# An antibody Fv against ThiS, edit by edit

## The starting interface

The starting design is an antibody Fv modelled against the thiamine biosynthesis protein ThiS, where it lies across strands, loops and a short helix.

Target: MELIINHTRKTFDVLPATLEALLAIELPQKRKGIAVALNNRIIPQHSWAETFLSDKDSVLIITATQGG

Starting design: VH: EVQLVQSGAEVKKPGSSVKVSCKASGGTYRLYYDSWVRQAPGQGLEWMGVILPPAGIANYAQKFQGRVTITADESTSTAYMELSSLRSEDTAVYYCAREAYGDNPPYKLRYWGQGTLVTVSS VL: NFMLTQPHSVSESPGKTVTISCTRSSGNIGDAFVQWYQQRPGSAPTTVIYDDDKRPSGVPDRFSGSIDSSSNSASLTISGLKTEDEADYYCQSADNSLNEGVFGGGTKLTVL

Predicted starting complex, target first:
Amino acid sequence: MELIINHTRKTFDVLPATLEALLAIELPQKRKGIAVALNNRIIPQHSWAETFLSDKDSVLIITATQGG
Amino acid sequence: EVQLVQSGAEVKKPGSSVKVSCKASGGTYRLYYDSWVRQAPGQGLEWMGVILPPAGIANYAQKFQGRVTITADESTSTAYMELSSLRSEDTAVYYCAREAYGDNPPYKLRYWGQGTLVTVSS
Amino acid sequence: NFMLTQPHSVSESPGKTVTISCTRSSGNIGDAFVQWYQQRPGSAPTTVIYDDDKRPSGVPDRFSGSIDSSSNSASLTISGLKTEDEADYYCQSADNSLNEGVFGGGTKLTVL
Repeated sequence: MELIINHTRKTFDVLPATLEALLAIELPQKRKGIAVALNNRIIPQHSWAETFLSDKDSVLIITATQGG
Repeated sequence: EVQLVQSGAEVKKPGSSVKVSCKASGGTYRLYYDSWVRQAPGQGLEWMGVILPPAGIANYAQKFQGRVTITADESTSTAYMELSSLRSEDTAVYYCAREAYGDNPPYKLRYWGQGTLVTVSS
Repeated sequence: NFMLTQPHSVSESPGKTVTISCTRSSGNIGDAFVQWYQQRPGSAPTTVIYDDDKRPSGVPDRFSGSIDSSSNSASLTISGLKTEDEADYYCQSADNSLNEGVFGGGTKLTVL
């Protein structure tokens, strides 16, 4: 099973169930400064735990640039 | 502080389009959302849509789906809202608004532009 | 989708406390954060409460927000009312199923 994350294919033995689960894998130590779009729709943070993933979903994960 | 400066008032004929600009100044290179809200004379606020400029991806209110296009040019720090097939009921003040912190919901409106009056009359 | 219902107008005397309600018609008020905006006549809105109960920098602590799950509503409370508080107030939430913002109808606050 696969996702397209930031325009790159990534394969999974078992697909993460939700955006929240995906972000725990992809960004395990970063919990702030994250924006997510799923299939060309912005998904707000309060919806991540209730947003389920399907095979071949397109996910954009955008992180804030940390200021100096 | 972020400041948002919008383009000037416009008078349009029914059936035409309008494109309103919103230039941001101040602030830093942080994750942000730019939203568009309108207010017809004597009426309340109406949410139109939001863009995530680094991704170039926008969400639109269903009411405006197919008539509104929201874009951004990060090189000029400018967002745009274009509304097509204008009718008299589209006469309103159009506001841009920004949330300048990326882990907040995209519907939060921290900084507001001054508004742009668009008048649609024959 | 849902509506946010606010009283059309409220009034109260200087120095007193007023509460403006914002009731969600369907679904749960706690499903999305609630913001409150102040709009003085002829001016752009400004944010007085975000994320249910938080104040932006520069907003006096006499402005407070709260959520009441039992009445499915949010409230803006303004204590120590001043004449400068006379404005229109809008609550705003999000419809998670449509991925769009939702405004209440607005409340005109008169300070007499």

All structures and effects on binding here are computed, not measured. Binder residues carry H: (heavy chain) or L: (light chain), target residues have no prefix, and numbering is sequential along each chain.

H:L31 rests against target G33, I34, A35, I62 and A64. CDR-H2 covers A35, I62 and the N40–I42 loop, where H:N59 hydrogen-bonds to the I42 backbone. CDR-H3 meets K32, P44 and H46, and L:N96 hydrogen-bonds to H46. Each round edits the parent sequence, meaning the best design so far.

## CDR-H1 and CDR-L1

Q: Is H:L31→K, in CDR-H1, predicted to weaken or strengthen binding?

A: It weakens predicted binding greatly and is dropped. Leucine covers a largely nonpolar patch around I34, A35 and I62, whereas the lysine variant cannot be placed reliably. Burying a charge there is probably costly.

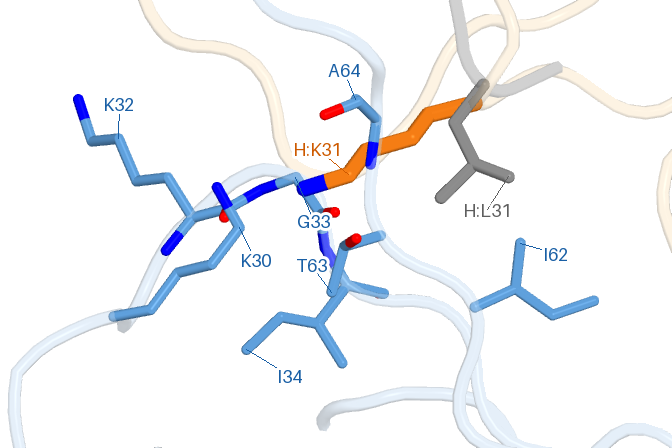
H:L31→K is overlaid on the parent's pose near G33, I34, I62 and A64, with the old side chain gray, the new one orange and target residues blue. Each close-up shows one of several predicted models, with close polar atoms joined by dashes; some don't hold up in repeat predictions, and the text doesn't count them.

Q: Is the L:F33→P version, edited in CDR-L1, expected to bind better than the parent sequence?

A: Yes, far better in the prediction, and it becomes the parent sequence. Phenylalanine makes no lasting contact, while proline sits against H46 in the target helix. Its compact ring may fit the histidine while stiffening the binder's loop.

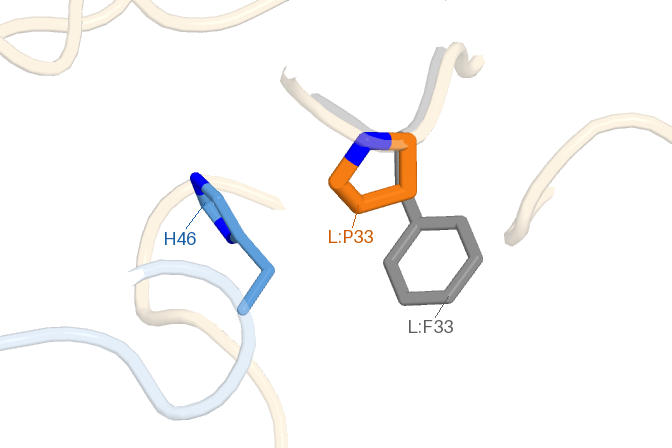
L:F33→P is shown beside target H46.

## CDR-H3 and the surrounding loops

Q: Where does H:D103→Y/L:P33→L, in CDR-H3 and CDR-L1, stand relative to the parent sequence?

A: Far behind in predicted binding, so neither edit stays. In the parent, aspartate only grazes K32 and proline meets H46; the variant has no dependable pose. Either the bulky tyrosine or the lost proline ring could be responsible.

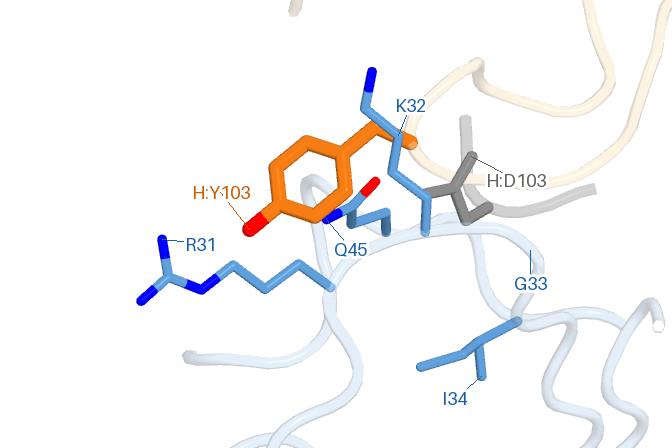
H:D103→Y is overlaid on the parent's pose near target K32, G33 and Q45.

Q: Does H:P106→I, in CDR-H3, weaken or strengthen modelled binding?

A: Neither; it holds about steady, and proline stays. Both side chains lie against I42 and P44, suggesting that either modest nonpolar group serves. A new contact between H:Y101 and A64 brings no clear benefit.

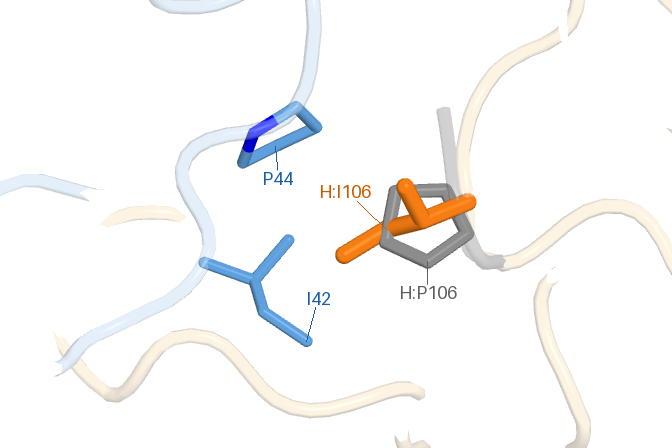
H:P106→I is shown with target I42 and P44.

Q: Does H:L52→Y/L:N96→I, in CDR-H2 and CDR-L3, make a better binder than the parent sequence?

A: No, it is predicted to be much poorer and is discarded. In the parent, leucine contacts A35 and I42, and asparagine hydrogen-bonds to H46. The variant's placement is uncertain. Tyrosine may crowd its site, and isoleucine's side chain cannot hydrogen-bond, but the effects cannot be separated.

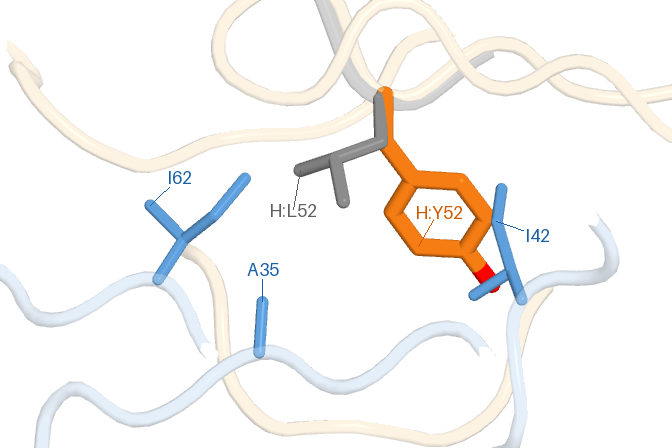
H:L52→Y is overlaid on the parent's pose near target A35, I42 and I62.

Q: Where does H:P106→R/L:P33→F stand against the parent sequence?

A: Far behind in computed binding, so both prolines stay. They cover I42, P44 and H46, whereas the variant finds no convincing pose. Restoring phenylalanine undoes a large gain and may be explanation enough. Arginine's own effect beside nonpolar I42 and P44 is unknown.

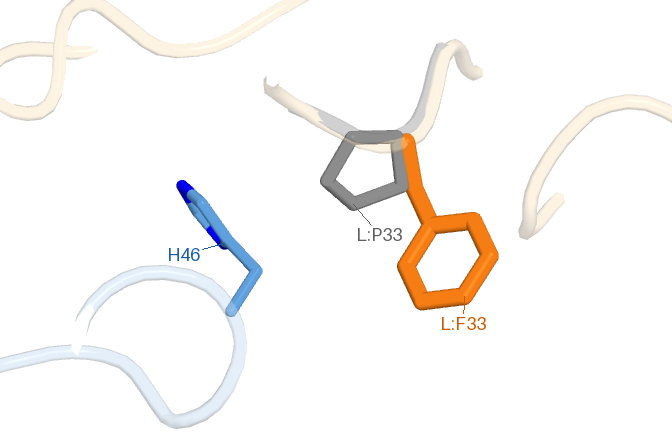
L:P33→F is overlaid on the parent's pose beside target H46.

Q: Does H:A58→W/L:N96→S, in CDR-H2 and CDR-L3, weaken or strengthen predicted binding?

A: It weakens it sharply and is rejected. The parent's alanine brushes I42 and its asparagine bonds to H46, but no trustworthy structure emerges for the variant. Tryptophan may be too large, serine too short, or both.

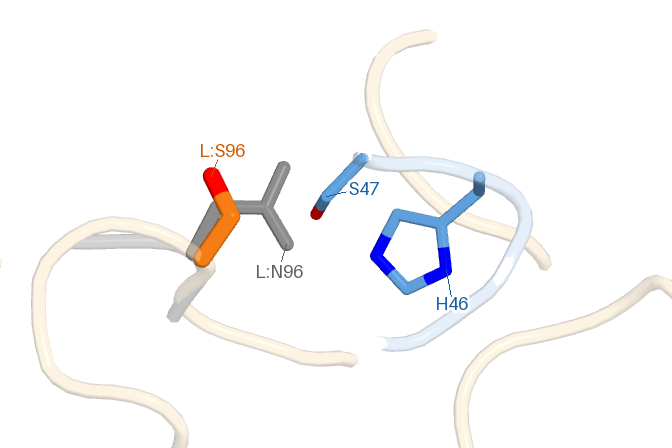
L:N96→S is overlaid on the parent's pose near target H46 and S47.

Q: Is H:L31→I/H:N104→F, in CDR-H1 and CDR-H3, a better binder than the parent sequence?

A: No, it is poorer in the model and is not kept. Isoleucine loses leucine's hold on G33, I34, A35 and A64. Phenylalanine reaches G33 and A64, where asparagine had only skimmed Q45. Elsewhere, H:Y107 gains H46, L:N99 bonds to the I42 backbone, and H:I57 loses R41. The gains apparently fail to cover the losses, though neither edit can be blamed alone.

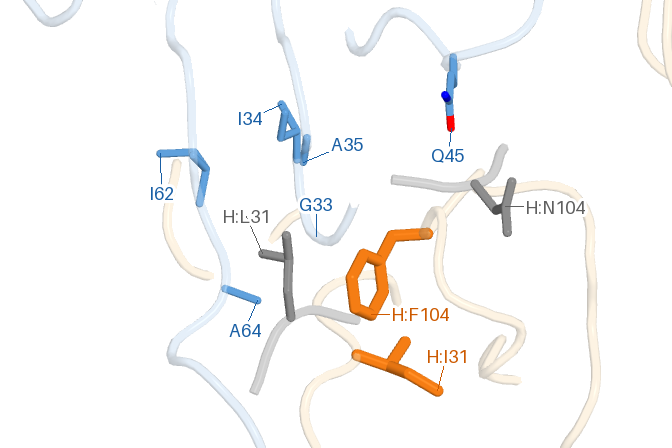
H:L31→I/H:N104→F is shown with target G33, I34, A35, Q45 and A64.

Q: Where does H:P105→N, in CDR-H3, stand relative to the parent sequence?

A: Ahead in predicted binding, and it becomes the parent sequence. Proline only brushes P44, and asparagine is similarly peripheral to P44 and H46. However, neighbouring H:N104 gains a backbone-to-backbone hydrogen bond with Q45. H:Y101 also picks up G33 and A35, as H:L31 releases them and I34. Removing proline's constraint probably lets the loop settle differently.

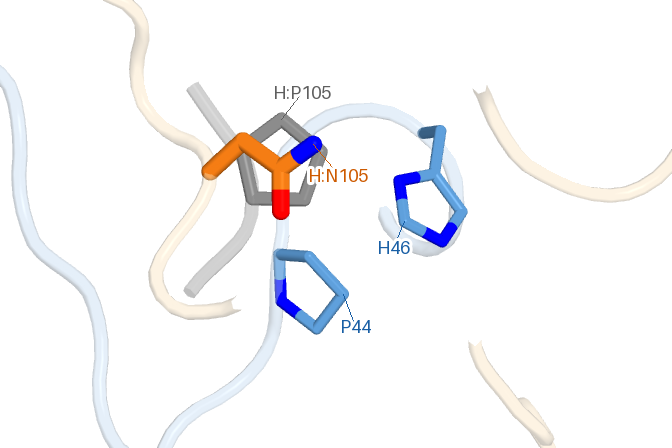
H:P105→N is shown with target P44 and H46.

## CDR-L1 at the target helix

Q: Does L:D31→S weaken or strengthen computed binding?

A: Neither; it is about level, and the parent sequence stands. Both residues make only glancing contact with H46, so the negative charge seems to matter little.

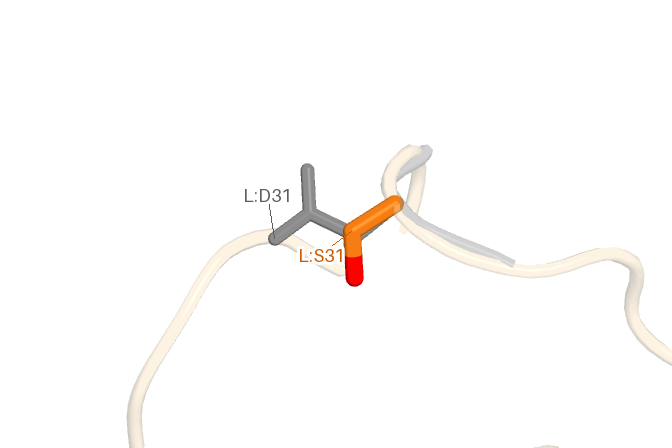
L:D31→S is shown with no target residue near enough to draw.

Q: Is the L:P33→A version a better binder than the parent sequence?

A: No, it is predicted to be far poorer, and proline stays. Alanine loses the contact with H46. Since both alanine and phenylalanine fall short, proline's ring shape or backbone restraint probably matters more than smallness.

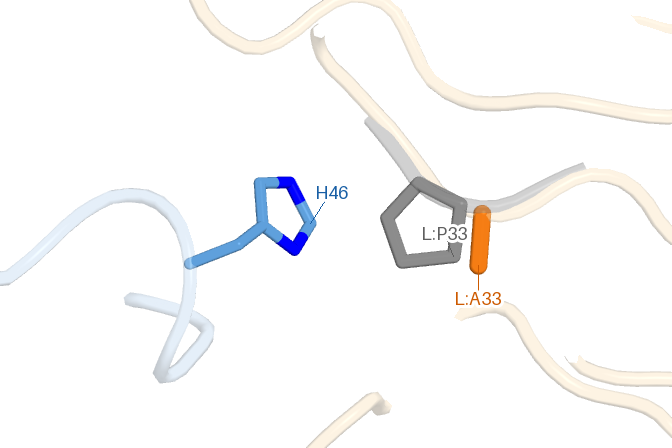
L:P33→A is shown beside target H46.

## Across the strands and helix

Q: Where does H:I57→Y, in CDR-H2, stand against the parent sequence?

A: Far behind in modelled binding, so isoleucine stays. Isoleucine contacts A37, N40 and R41. Tyrosine keeps the first two, trades R41 for L60 and adds a hydrogen bond to N40. These contacts do not readily explain so large a loss.

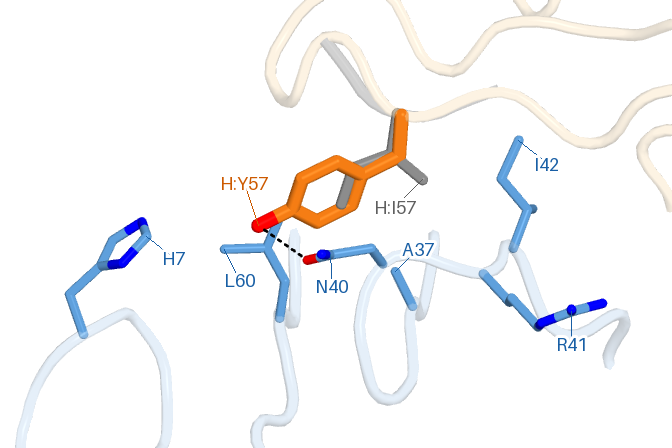
H:I57→Y is shown among target A37, N40, R41 and L60.

Q: Does H:N104→T, in CDR-H3, weaken or strengthen predicted binding?

A: It weakens it and is set aside. Asparagine hydrogen-bonds to the target backbone at R31, G33 and I34, and nestles against I34, Q45 and W48. Threonine retains the I34 packing and this position's hydrogen bonds to Q45 but loses the rest, while H:Y101 loses A35. Its short, branched side chain probably cannot match the amide's reach.

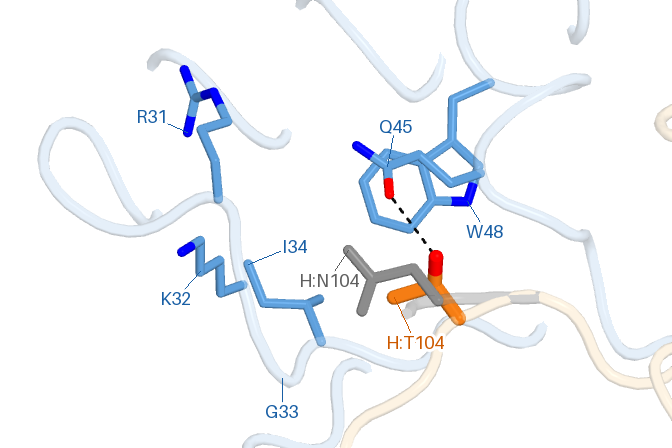
H:N104→T is shown with target R31, G33, I34, Q45 and W48.

Q: Does H:P54→I/L:D31→S, in CDR-H2 and CDR-L1, make a better binder than the parent sequence?

A: Yes, it is predicted to bind better, and both edits carry forward. Isoleucine contacts I62 as proline did, and serine, like aspartate, only grazes H46. H:L31 regains G33 and I34, while H:L52 loses I62 and H:Y101 loses A35. Because L:D31→S alone is neutral, H:P54→I probably drives the gain, perhaps through a better nonpolar fit or a freer backbone.

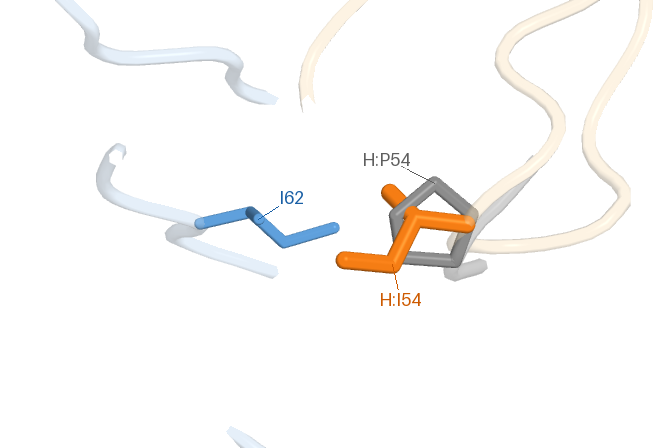
H:P54→I is shown beside target I62.

Q: Where does L:P33→A stand relative to this new parent sequence?

A: Behind in expected binding, so proline remains. Alanine again fails to hold H46, and neighbouring L:A32 loses it too, suggesting that proline positions the loop. A new contact between H:Y29 and Q66 does not compensate.

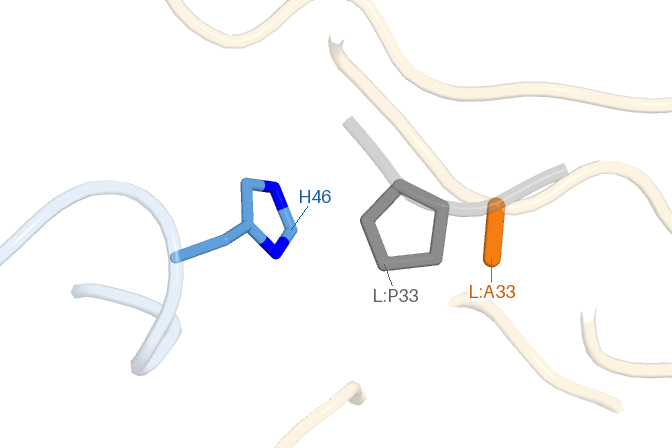
L:P33→A is shown with target H46.

## The whole interface

The best design carries H:P54→I/H:P105→N/L:D31→S/L:F33→P. It has a confidently modelled interface and is predicted to bind far better than the start.

Final design: VH: EVQLVQSGAEVKKPGSSVKVSCKASGGTYRLYYDSWVRQAPGQGLEWMGVILPIAGIANYAQKFQGRVTITADESTSTAYMELSSLRSEDTAVYYCAREAYGDNNPYKLRYWGQGTLVTVSS VL: NFMLTQPHSVSESPGKTVTISCTRSSGNIGSAPVQWYQQRPGSAPTTVIYDDDKRPSGVPDRFSGSIDSSSNSASLTISGLKTEDEADYYCQSADNSLNEGVFGGGTKLTVL

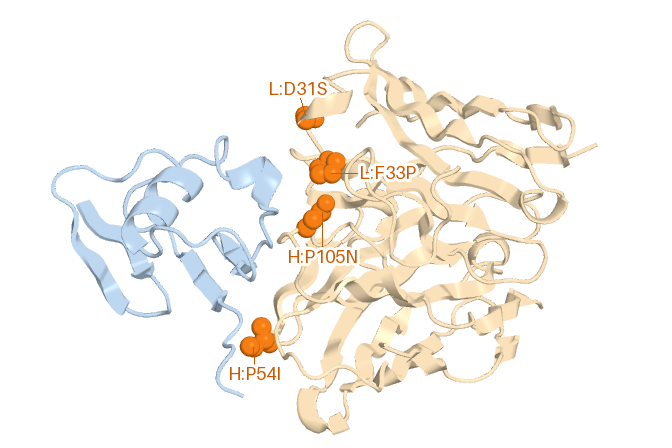
The final complex shows the target in pale blue and the binder in pale orange, with side chains that differ from the start as orange spheres.

Over the target strands and the N40–I42 loop, the predictions favor aliphatic side chains: leucine at H:31 and H:52, and isoleucine at H:54 and H:57. H:Y33 and H:N59 also hold I42, and H:Y107 meets P44, though none of these is varied. Proline or isoleucine serves at H:106.

Near the helix, they favor proline at L:33 against H46, asparagine at H:104 bridging the I34 backbone and Q45, and asparagine over proline at H:105. L:N96 hydrogen-bonds to H46 and S47, although, like H:L52, it is tested only in paired edits.

They argue against lysine at H:31, tyrosine at H:57, threonine at H:104 and giving up the proline at L:33.